The target was a MerR-family DNA-binding transcriptional regulator from Actinomycetes.

Target sequence: MSELSISELRARTGLASSALRFYERKGLLHATRRAGGKRIYDEDAVEQVALIDLLKRAGFSLSEIAALVGPTGRTAPDWRDAASAKLRELDDRIHQIQQAQKALRHALDCEHDRLDDCPVHHRILQAHAKALATAAKTTSPTPNR

Starting minibinder sequence: GPYLTREEKIAAIREVVRDFVAGGSTLYDANDAIDRILAIVNPGDEDQDDPEFMDFVVRMSNIIDAAAERRRAAQ

Predicted structure:
């Protein structure tokens, strides 16, 4: 059984104390006990931080992570809806990246003297302009501050 | 660094929130904004140990999360 100080948890996770204290405040991380006013963690804390980091890299917000795993680390009953929505967001981002790659690859490989003369280039730009127009129609008004 | 006063940290954090709420690249999400806030809070000085300051940091992160949620709901 290993007990960890906050310094040891930082070393094991690569996170600064501000991040670890922030996670505690959000209810995503808990000290097992206190000794002399110092927080003490167990090995489960290392895995909990790793789970938070993995979900952040997958694109979950901290609010989504909190709802997904809850304070006990058990997954919420509606986790499949959250995961499905995130997959759609990730698919859209992958598609956008792939379109940018295609445009750059074509620009580098284009045999025309001028990129302006390339029909494929214009088709790519026209498709993207359509997507911009569609997004603008579905966008809500700018939120008040 | 350790050279920001508390007031300067508060102002910098509010600027991160304002910039995120006003909009940004789809390549930068709520977690990127929160990580920028946490970098302003670090280095580990008296502000990290102050419950009122850390409550402010949490409130700012909640504003960022709410703005991100509104953006997803609008798509």
């Amino acid at each position: 059984m290993s007990e960890l100080s906050i310094s040891e948890l930082r070393a094991r996770t690569g996170l600064a104390s501000s991040a670890l204290r922030f996670y505690e405040r959000k209810g995503l991380l808990h000290a097992t006990r206190r000794a002399g006013g110092k927080r003490i963690y167990d090995e489960d804390a290392v895995e909990q931080v790793a789970l938070i980091d993995l979900l952040k890299r997958a694109g979950f917000s901290l609010s989504e992570i909190a709802a997904l795993v809850g304070p006990t680390g058990r997954t919420a009953p509606d986790w499949r809806d959250a995961a499905s929505a995130k997959l759609r967001e990730l698919d859209d981002r992958i598609h956008q990246i792939q379109q940018a790659q295609k445009a750059l690859r074509h620009a580098l490989d284009c045999e025309h003297d001028r990129l302006d003369d390339c029909p494929v280039h214009h088709r790519i730009l026209q498709a993207h302009a359509k997507a911009l127009a569609t997004a603008a129609k579905t966008t809500s008004p700018t939120p008040n501050r | 660094g350790p050279y920001l006063t508390r007031e300067e940290k508060i102002a910098a954090i509010r600027e991160v929130v304002r910039d995120f709420v006003a909009g940004g690249s789809t390549l930068y999400d709520a977690n990127d904004a929160i990580d920028r806030i946490l970098a302003i809070v670090n280095p580990g000085d008296e502000d990290q140990d102050d419950p009122e300051f850390m409550d402010f940091v949490v409130r700012m992160s909640n504003i960022i999360d709410a703005a991100a949620e509104r953006r997803r709901a609008a798509q």

All structures and binding effects described here were predicted by computation, not measured in a laboratory.

## Trial 1: Tyr28 to Phe

Tyr28 to Phe, in the binder's second helix, likely gave a better binder than the starting design, and the variant became the incumbent, the best design so far. The start had no reliable placement on the target, and Phe28 made no lasting contact, so contacts did not explain the gain.

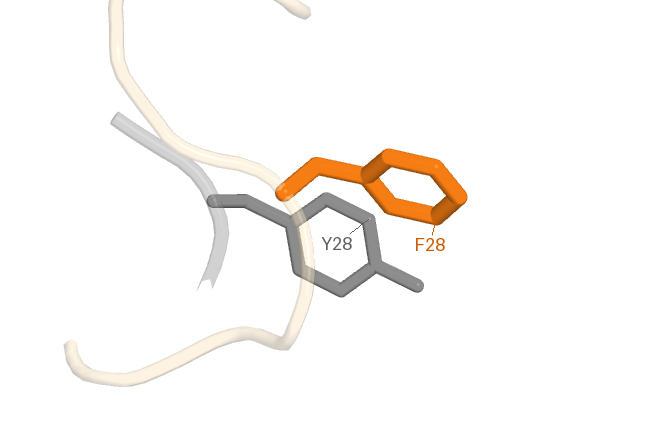
Tyr28 to Phe, with the old side chain gray and the new one orange; target residues, blue in close-ups, were too distant to draw. These views use one predicted model apiece and draw its polar contacts as dashes; the text goes by what most predictions agree on, which may be fewer bonds.

## Trial 2: Ser61 to Met

Changing the binder's Ser61 to Met, in helix 3, appeared detrimental to predicted binding. Serine had rested against target Phe22, whereas the variant could not be placed reliably. The site may have lacked room for a longer side chain.

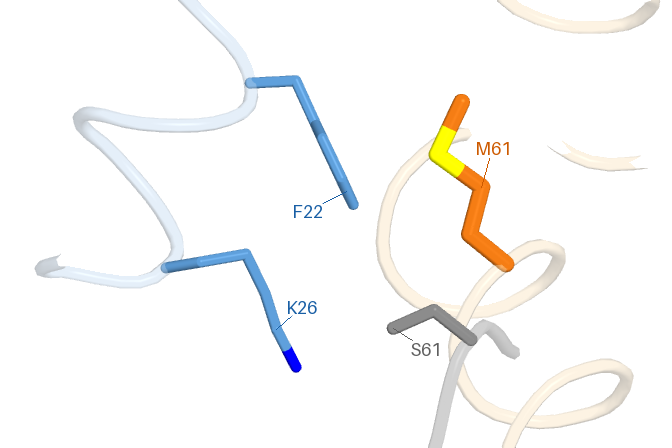
Ser61 to Met, with target Phe22 and Lys26.

## Trial 3: Asp55 to Trp

As a variant of the incumbent, Asp55 to Trp in helix 3 was predicted to be a weaker binder. Aspartate had formed a salt bridge with target Arg25; with tryptophan, the binding mode became uncertain. A bulky ring probably suited this polar contact poorly.

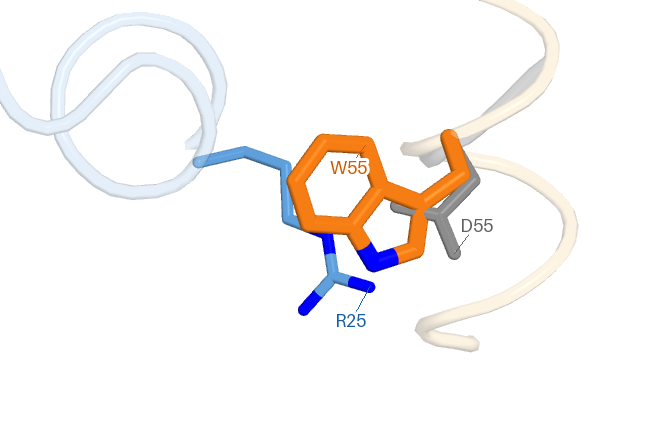
Asp55 to Trp, overlaid on the earlier design's pose, with target Arg25.

## Trial 4: Arg72 to Phe

The binder with Arg72 to Phe, in helix 3, was expected to underperform the incumbent. Arginine had only grazed target Glu64 and Glu89, yet the variant had no dependable placement. Positive charge may have suited these acidic surroundings better than an aromatic ring.

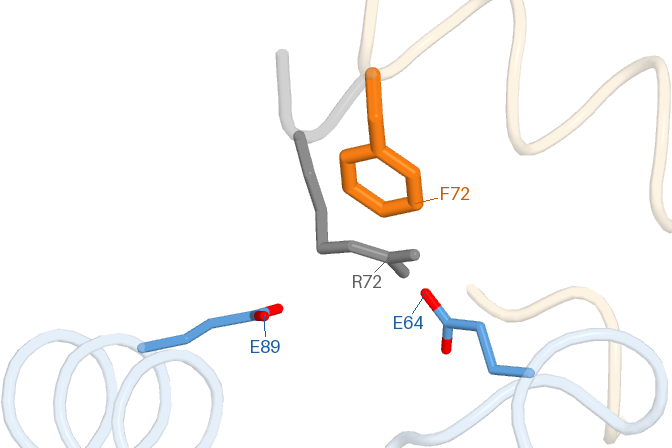
Arg72 to Phe, with target Glu64 and Glu89.

## Trial 5: Asn62 to Asp

The modeled complex suggested that Asn62 to Asp, in binder helix 3, tightened binding, and the change was kept. A hydrogen bond to target Lys26 became a salt bridge, plausibly adding charge attraction without extra bulk. The binder's Pro51 backbone also gained a hydrogen bond to target Arg25.

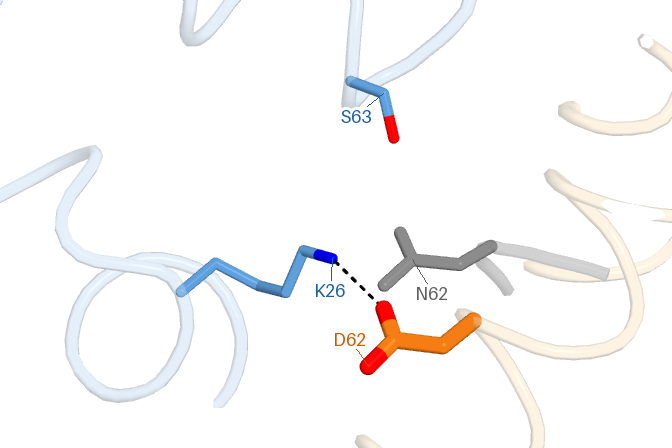
Asn62 to Asp, with target Lys26 and Ser63.

## Trial 6: Glu69 to Ala

Glu69 to Ala, in helix 3, left the binder's predicted affinity on par with the incumbent's and was not kept. Glutamate had sat near the similarly charged target Glu64, while alanine made no persistent contact. Any repulsion there apparently cost little.

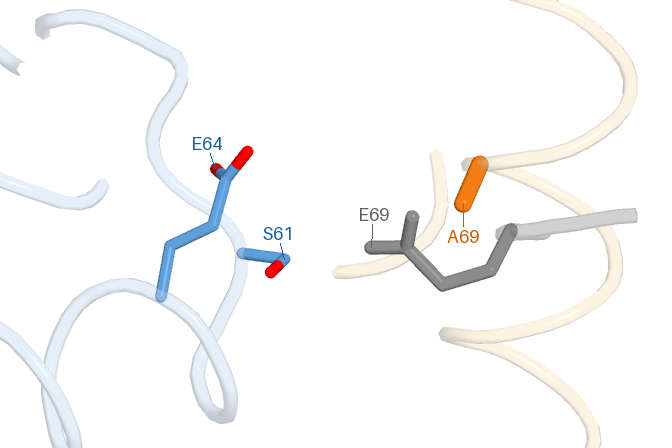
Glu69 to Ala, with target Ser61 and Glu64.

## Trial 7: Asn31 to Tyr

Asn31 to Tyr, in binder helix 2, appeared beneficial to computed binding and was carried forward. Asparagine had touched target Lys56 and hydrogen-bonded to the target's Phe60 backbone. Tyrosine preserved these contacts, lay against target Ser61 and Leu62, and hydrogen-bonded to the latter's backbone. Its reach and polar tip probably helped, although contacts also changed elsewhere, including the loss of binder Asp35's salt bridge to target Lys56.

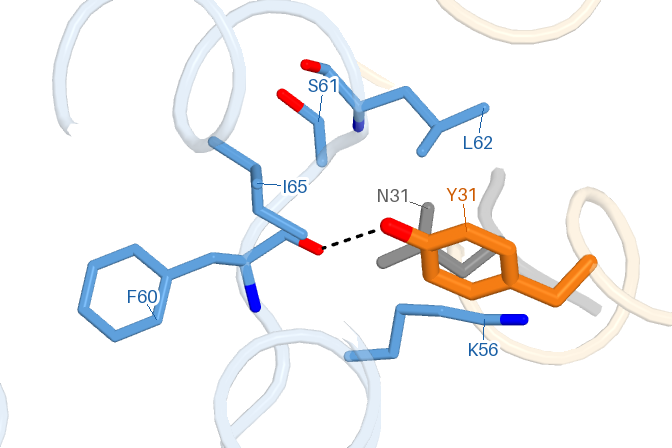
Asn31 to Tyr, with target Lys56, Phe60, Ser61, Leu62 and Ile65.

## Trial 8: Asp65 to Arg

The variant carrying Asp65 to Arg, in helix 3, was predicted to be a far weaker binder. Aspartate had nestled against target Ser61 and Leu62, hydrogen-bonding to the target's Leu62 and Ser63 backbone and Ser63 side chain. Arginine left no convincing binding mode, perhaps because it is long, positive and unable to replace aspartate as a hydrogen-bond acceptor.

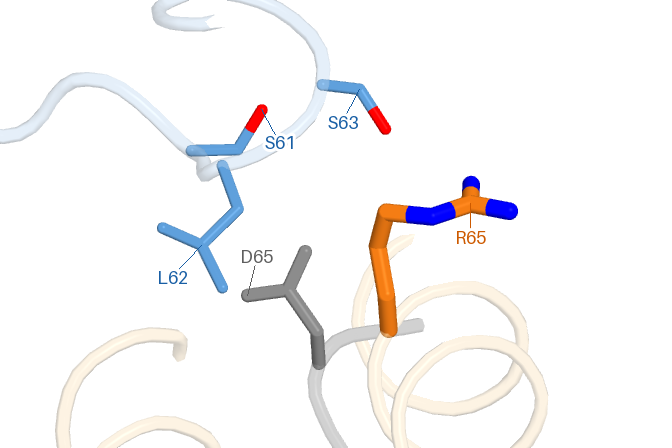
Asp65 to Arg, with target Ser61, Leu62 and Ser63.

## Trial 9: Val41 to Glu

The binder with Val41 to Glu, a loop change, was expected to outbind the incumbent and replaced it. Valine had simply leaned on target Ser18. On the target, glutamate formed a salt bridge with Arg10, touched Ala16, and hydrogen-bonded to the Ser17 and Ser18 backbone and the Ser18 side chain. A carboxylate seemed well suited to this spot, where a helix began near a positive charge.

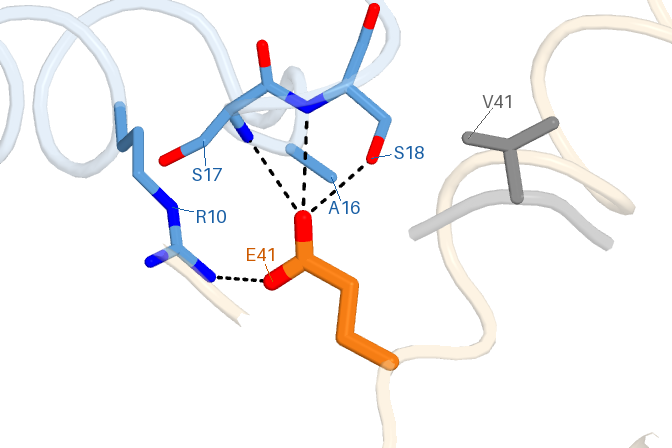
Val41 to Glu, with the old binder overlaid on the new pose beside target Arg10, Ala16, Ser17 and Ser18.

## Trial 10: Val58 to Trp

Modeling suggested that Val58 to Trp, in binder helix 3, greatly loosened binding. Valine had fitted against target Phe22 and Arg25; tryptophan met target Arg25 and Lys26 instead. Binder Leu38 also lost touch with Phe22, suggesting that the large ring disrupted the surrounding hydrophobic packing.

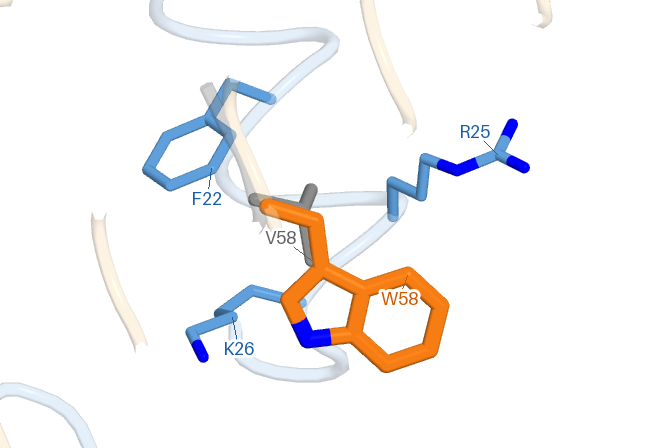
Val58 to Trp, with target Phe22, Arg25 and Lys26.

## Trial 11: Asp55 to Ser

Asp55 to Ser gave a binder computed to be on par with the incumbent, which stayed. The salt bridge to target Arg25 became a hydrogen bond. A small polar residue apparently sufficed, so lost charge alone was unlikely to explain the earlier tryptophan result.

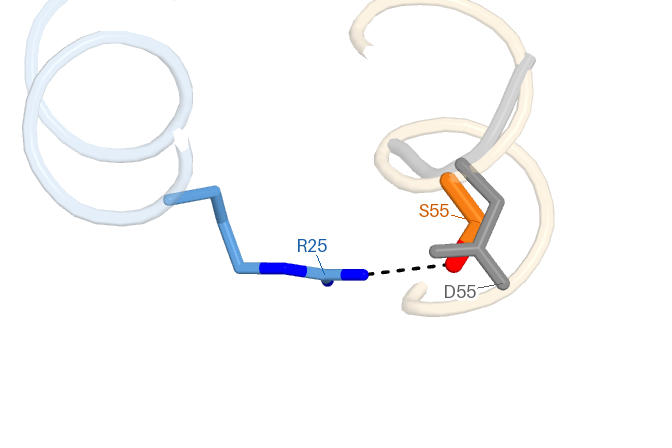
Asp55 to Ser, with target Arg25.

## Trial 12: Asp35 to Leu

Asp35 to Leu, in binder helix 2, appeared beneficial to predicted binding and was adopted. Aspartate had hydrogen-bonded to target Tyr23 and had regained its salt bridge to target Lys56. Leucine traded these for packing against target Ala19, Phe22 and Tyr23. Covering this hydrophobic patch was probably worth more than the polar contacts.

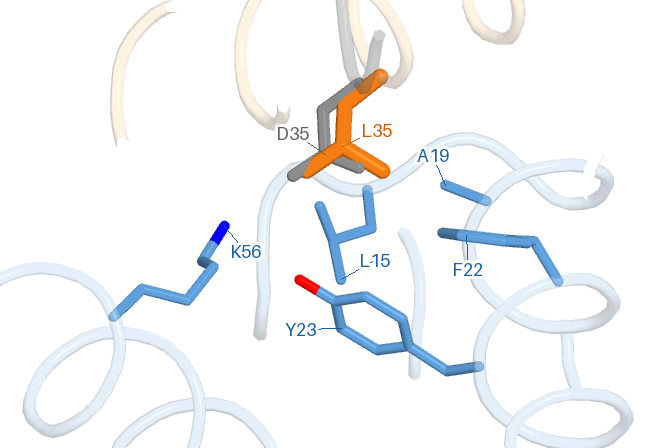
Asp35 to Leu, with target Leu15, Ala19, Phe22, Tyr23 and Lys56.

## Trial 13: Glu41 to Val

As a variant of the incumbent, the loop reversion Glu41 to Val was predicted to be a much weaker binder. The salt bridge to target Arg10 and hydrogen bond to the target's Ser17 backbone gave way to simple contact with neighboring Ser18. The binder also shifted, supporting the idea that glutamate anchored the loop.

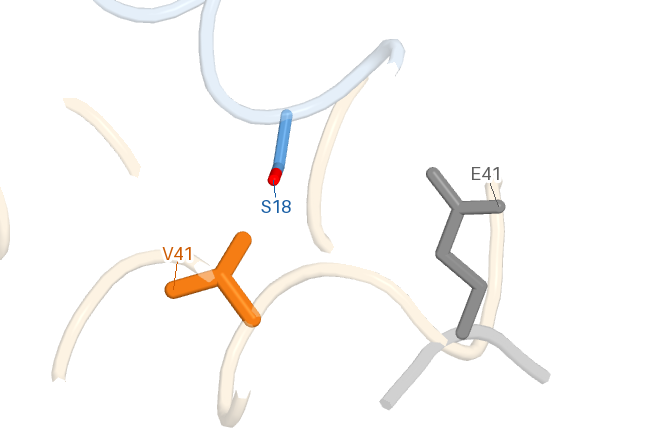
Glu41 to Val, with the old binder overlaid on the new pose beside target Ser18.

## Trial 14: Asp65 to Leu

The binder with Asp65 to Leu was expected to underperform the incumbent by a wide margin. Leucine still touched target Ser63 but lost the hydrogen bonds to it, along with the salt bridge aspartate by then made to target Lys26. Together with the arginine result, this pointed to a need for the carboxylate.

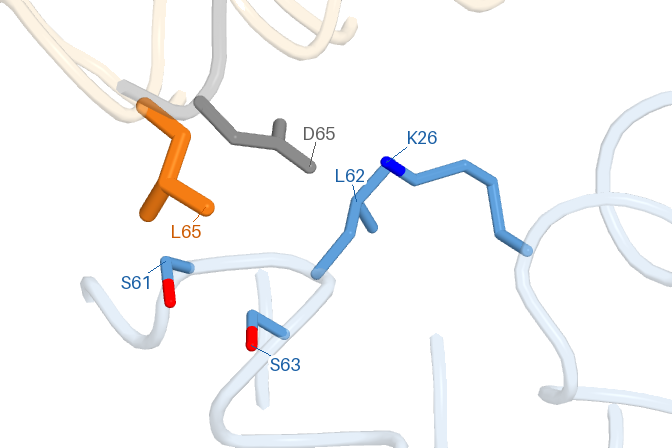
Asp65 to Leu, with target Lys26, Ser61, Leu62 and Ser63.

## Trial 15: Tyr31 to Phe

The modeled complex suggested that changing binder Tyr31 to Phe loosened binding. The ring stayed against target Ser61 and Leu62 but lost its contact with target Lys56 and the hydrogen bond to the Leu62 backbone. Since only the hydroxyl was removed, that group likely supplied part of tyrosine's advantage.

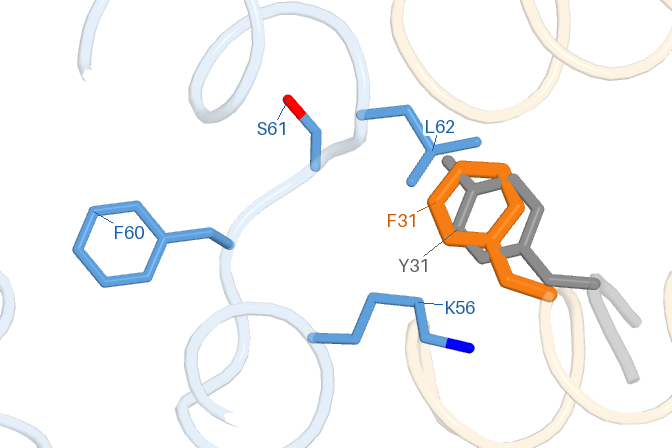
Tyr31 to Phe, with target Lys56, Phe60, Ser61 and Leu62.

## Trial 16: Asp49 to Phe

Asp49 to Phe, in the loop before binder helix 3, left predicted binding level with the incumbent's and was not kept. Salt bridges to target Arg21 and Arg39 were replaced by packing against Arg21, which may have offset their loss.

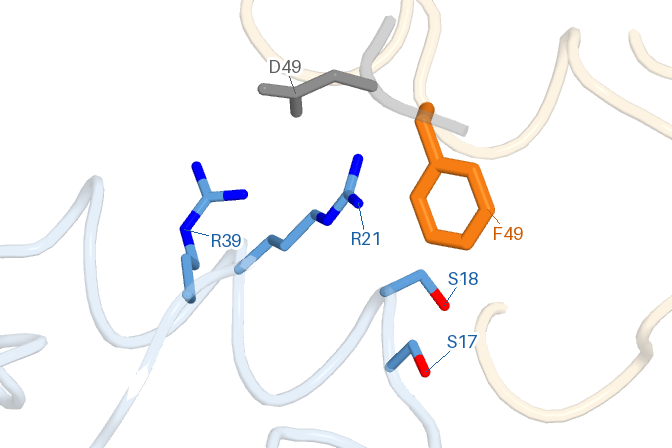
Asp49 to Phe, with target Ser17, Ser18, Arg21 and Arg39.

## Trial 17: Asp49 to Pro

Asp49 to Pro in the binder appeared inconsequential for computed binding, and the incumbent stood. Proline gave up the same salt bridges without any stable contact in return, suggesting that this position had contributed little all along.

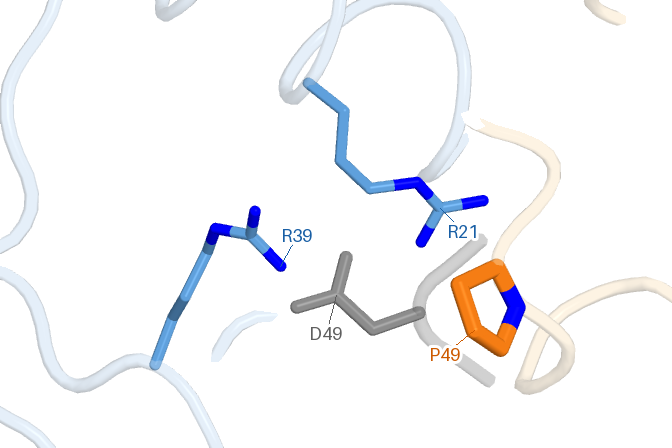
Asp49 to Pro, with target Arg21 and Arg39.

## What the predictions favored

The best design came from trial 12 and was predicted to bind far better than the start, with a confidently modeled interface. It combined Tyr28 to Phe, Asn31 to Tyr, Asp35 to Leu, Val41 to Glu and Asn62 to Asp.

Final sequence: GPYLTREEKIAAIREVVRDFVAGGSTLFDAYDAILRILAIENPGDEDQDDPEFMDFVVRMSDIIDAAAERRRAAQ

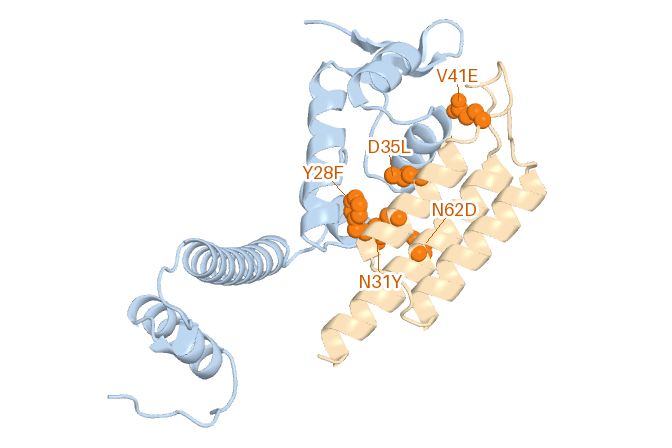
The final complex, with the target pale blue, the binder pale orange and side chains that differ from the start as orange spheres.

The predictions favored a hydrophobic center flanked by well-placed acidic residues. In the center, the binder's moderately sized Leu35, Leu38 and Val58 covered target Phe22. Around it, binder Glu41 engaged target Arg10 and the Ser17 backbone, binder Asp65 engaged target Lys26 and Ser63, and binder Asp62 shared that lysine. Binder position 31 did best with tyrosine, whose hydroxyl reached the target's backbone, while position 28 preferred phenylalanine to tyrosine for unclear reasons.

Not every charged contact mattered: binder position 49 accepted phenylalanine or proline, 55 accepted serine, and 69 accepted alanine. The predictions most strongly disfavored valine at 41, arginine or leucine at 65, and tryptophan at 58. They also argued against tryptophan at 55, methionine at 61, and phenylalanine in place of Tyr31 or Arg72.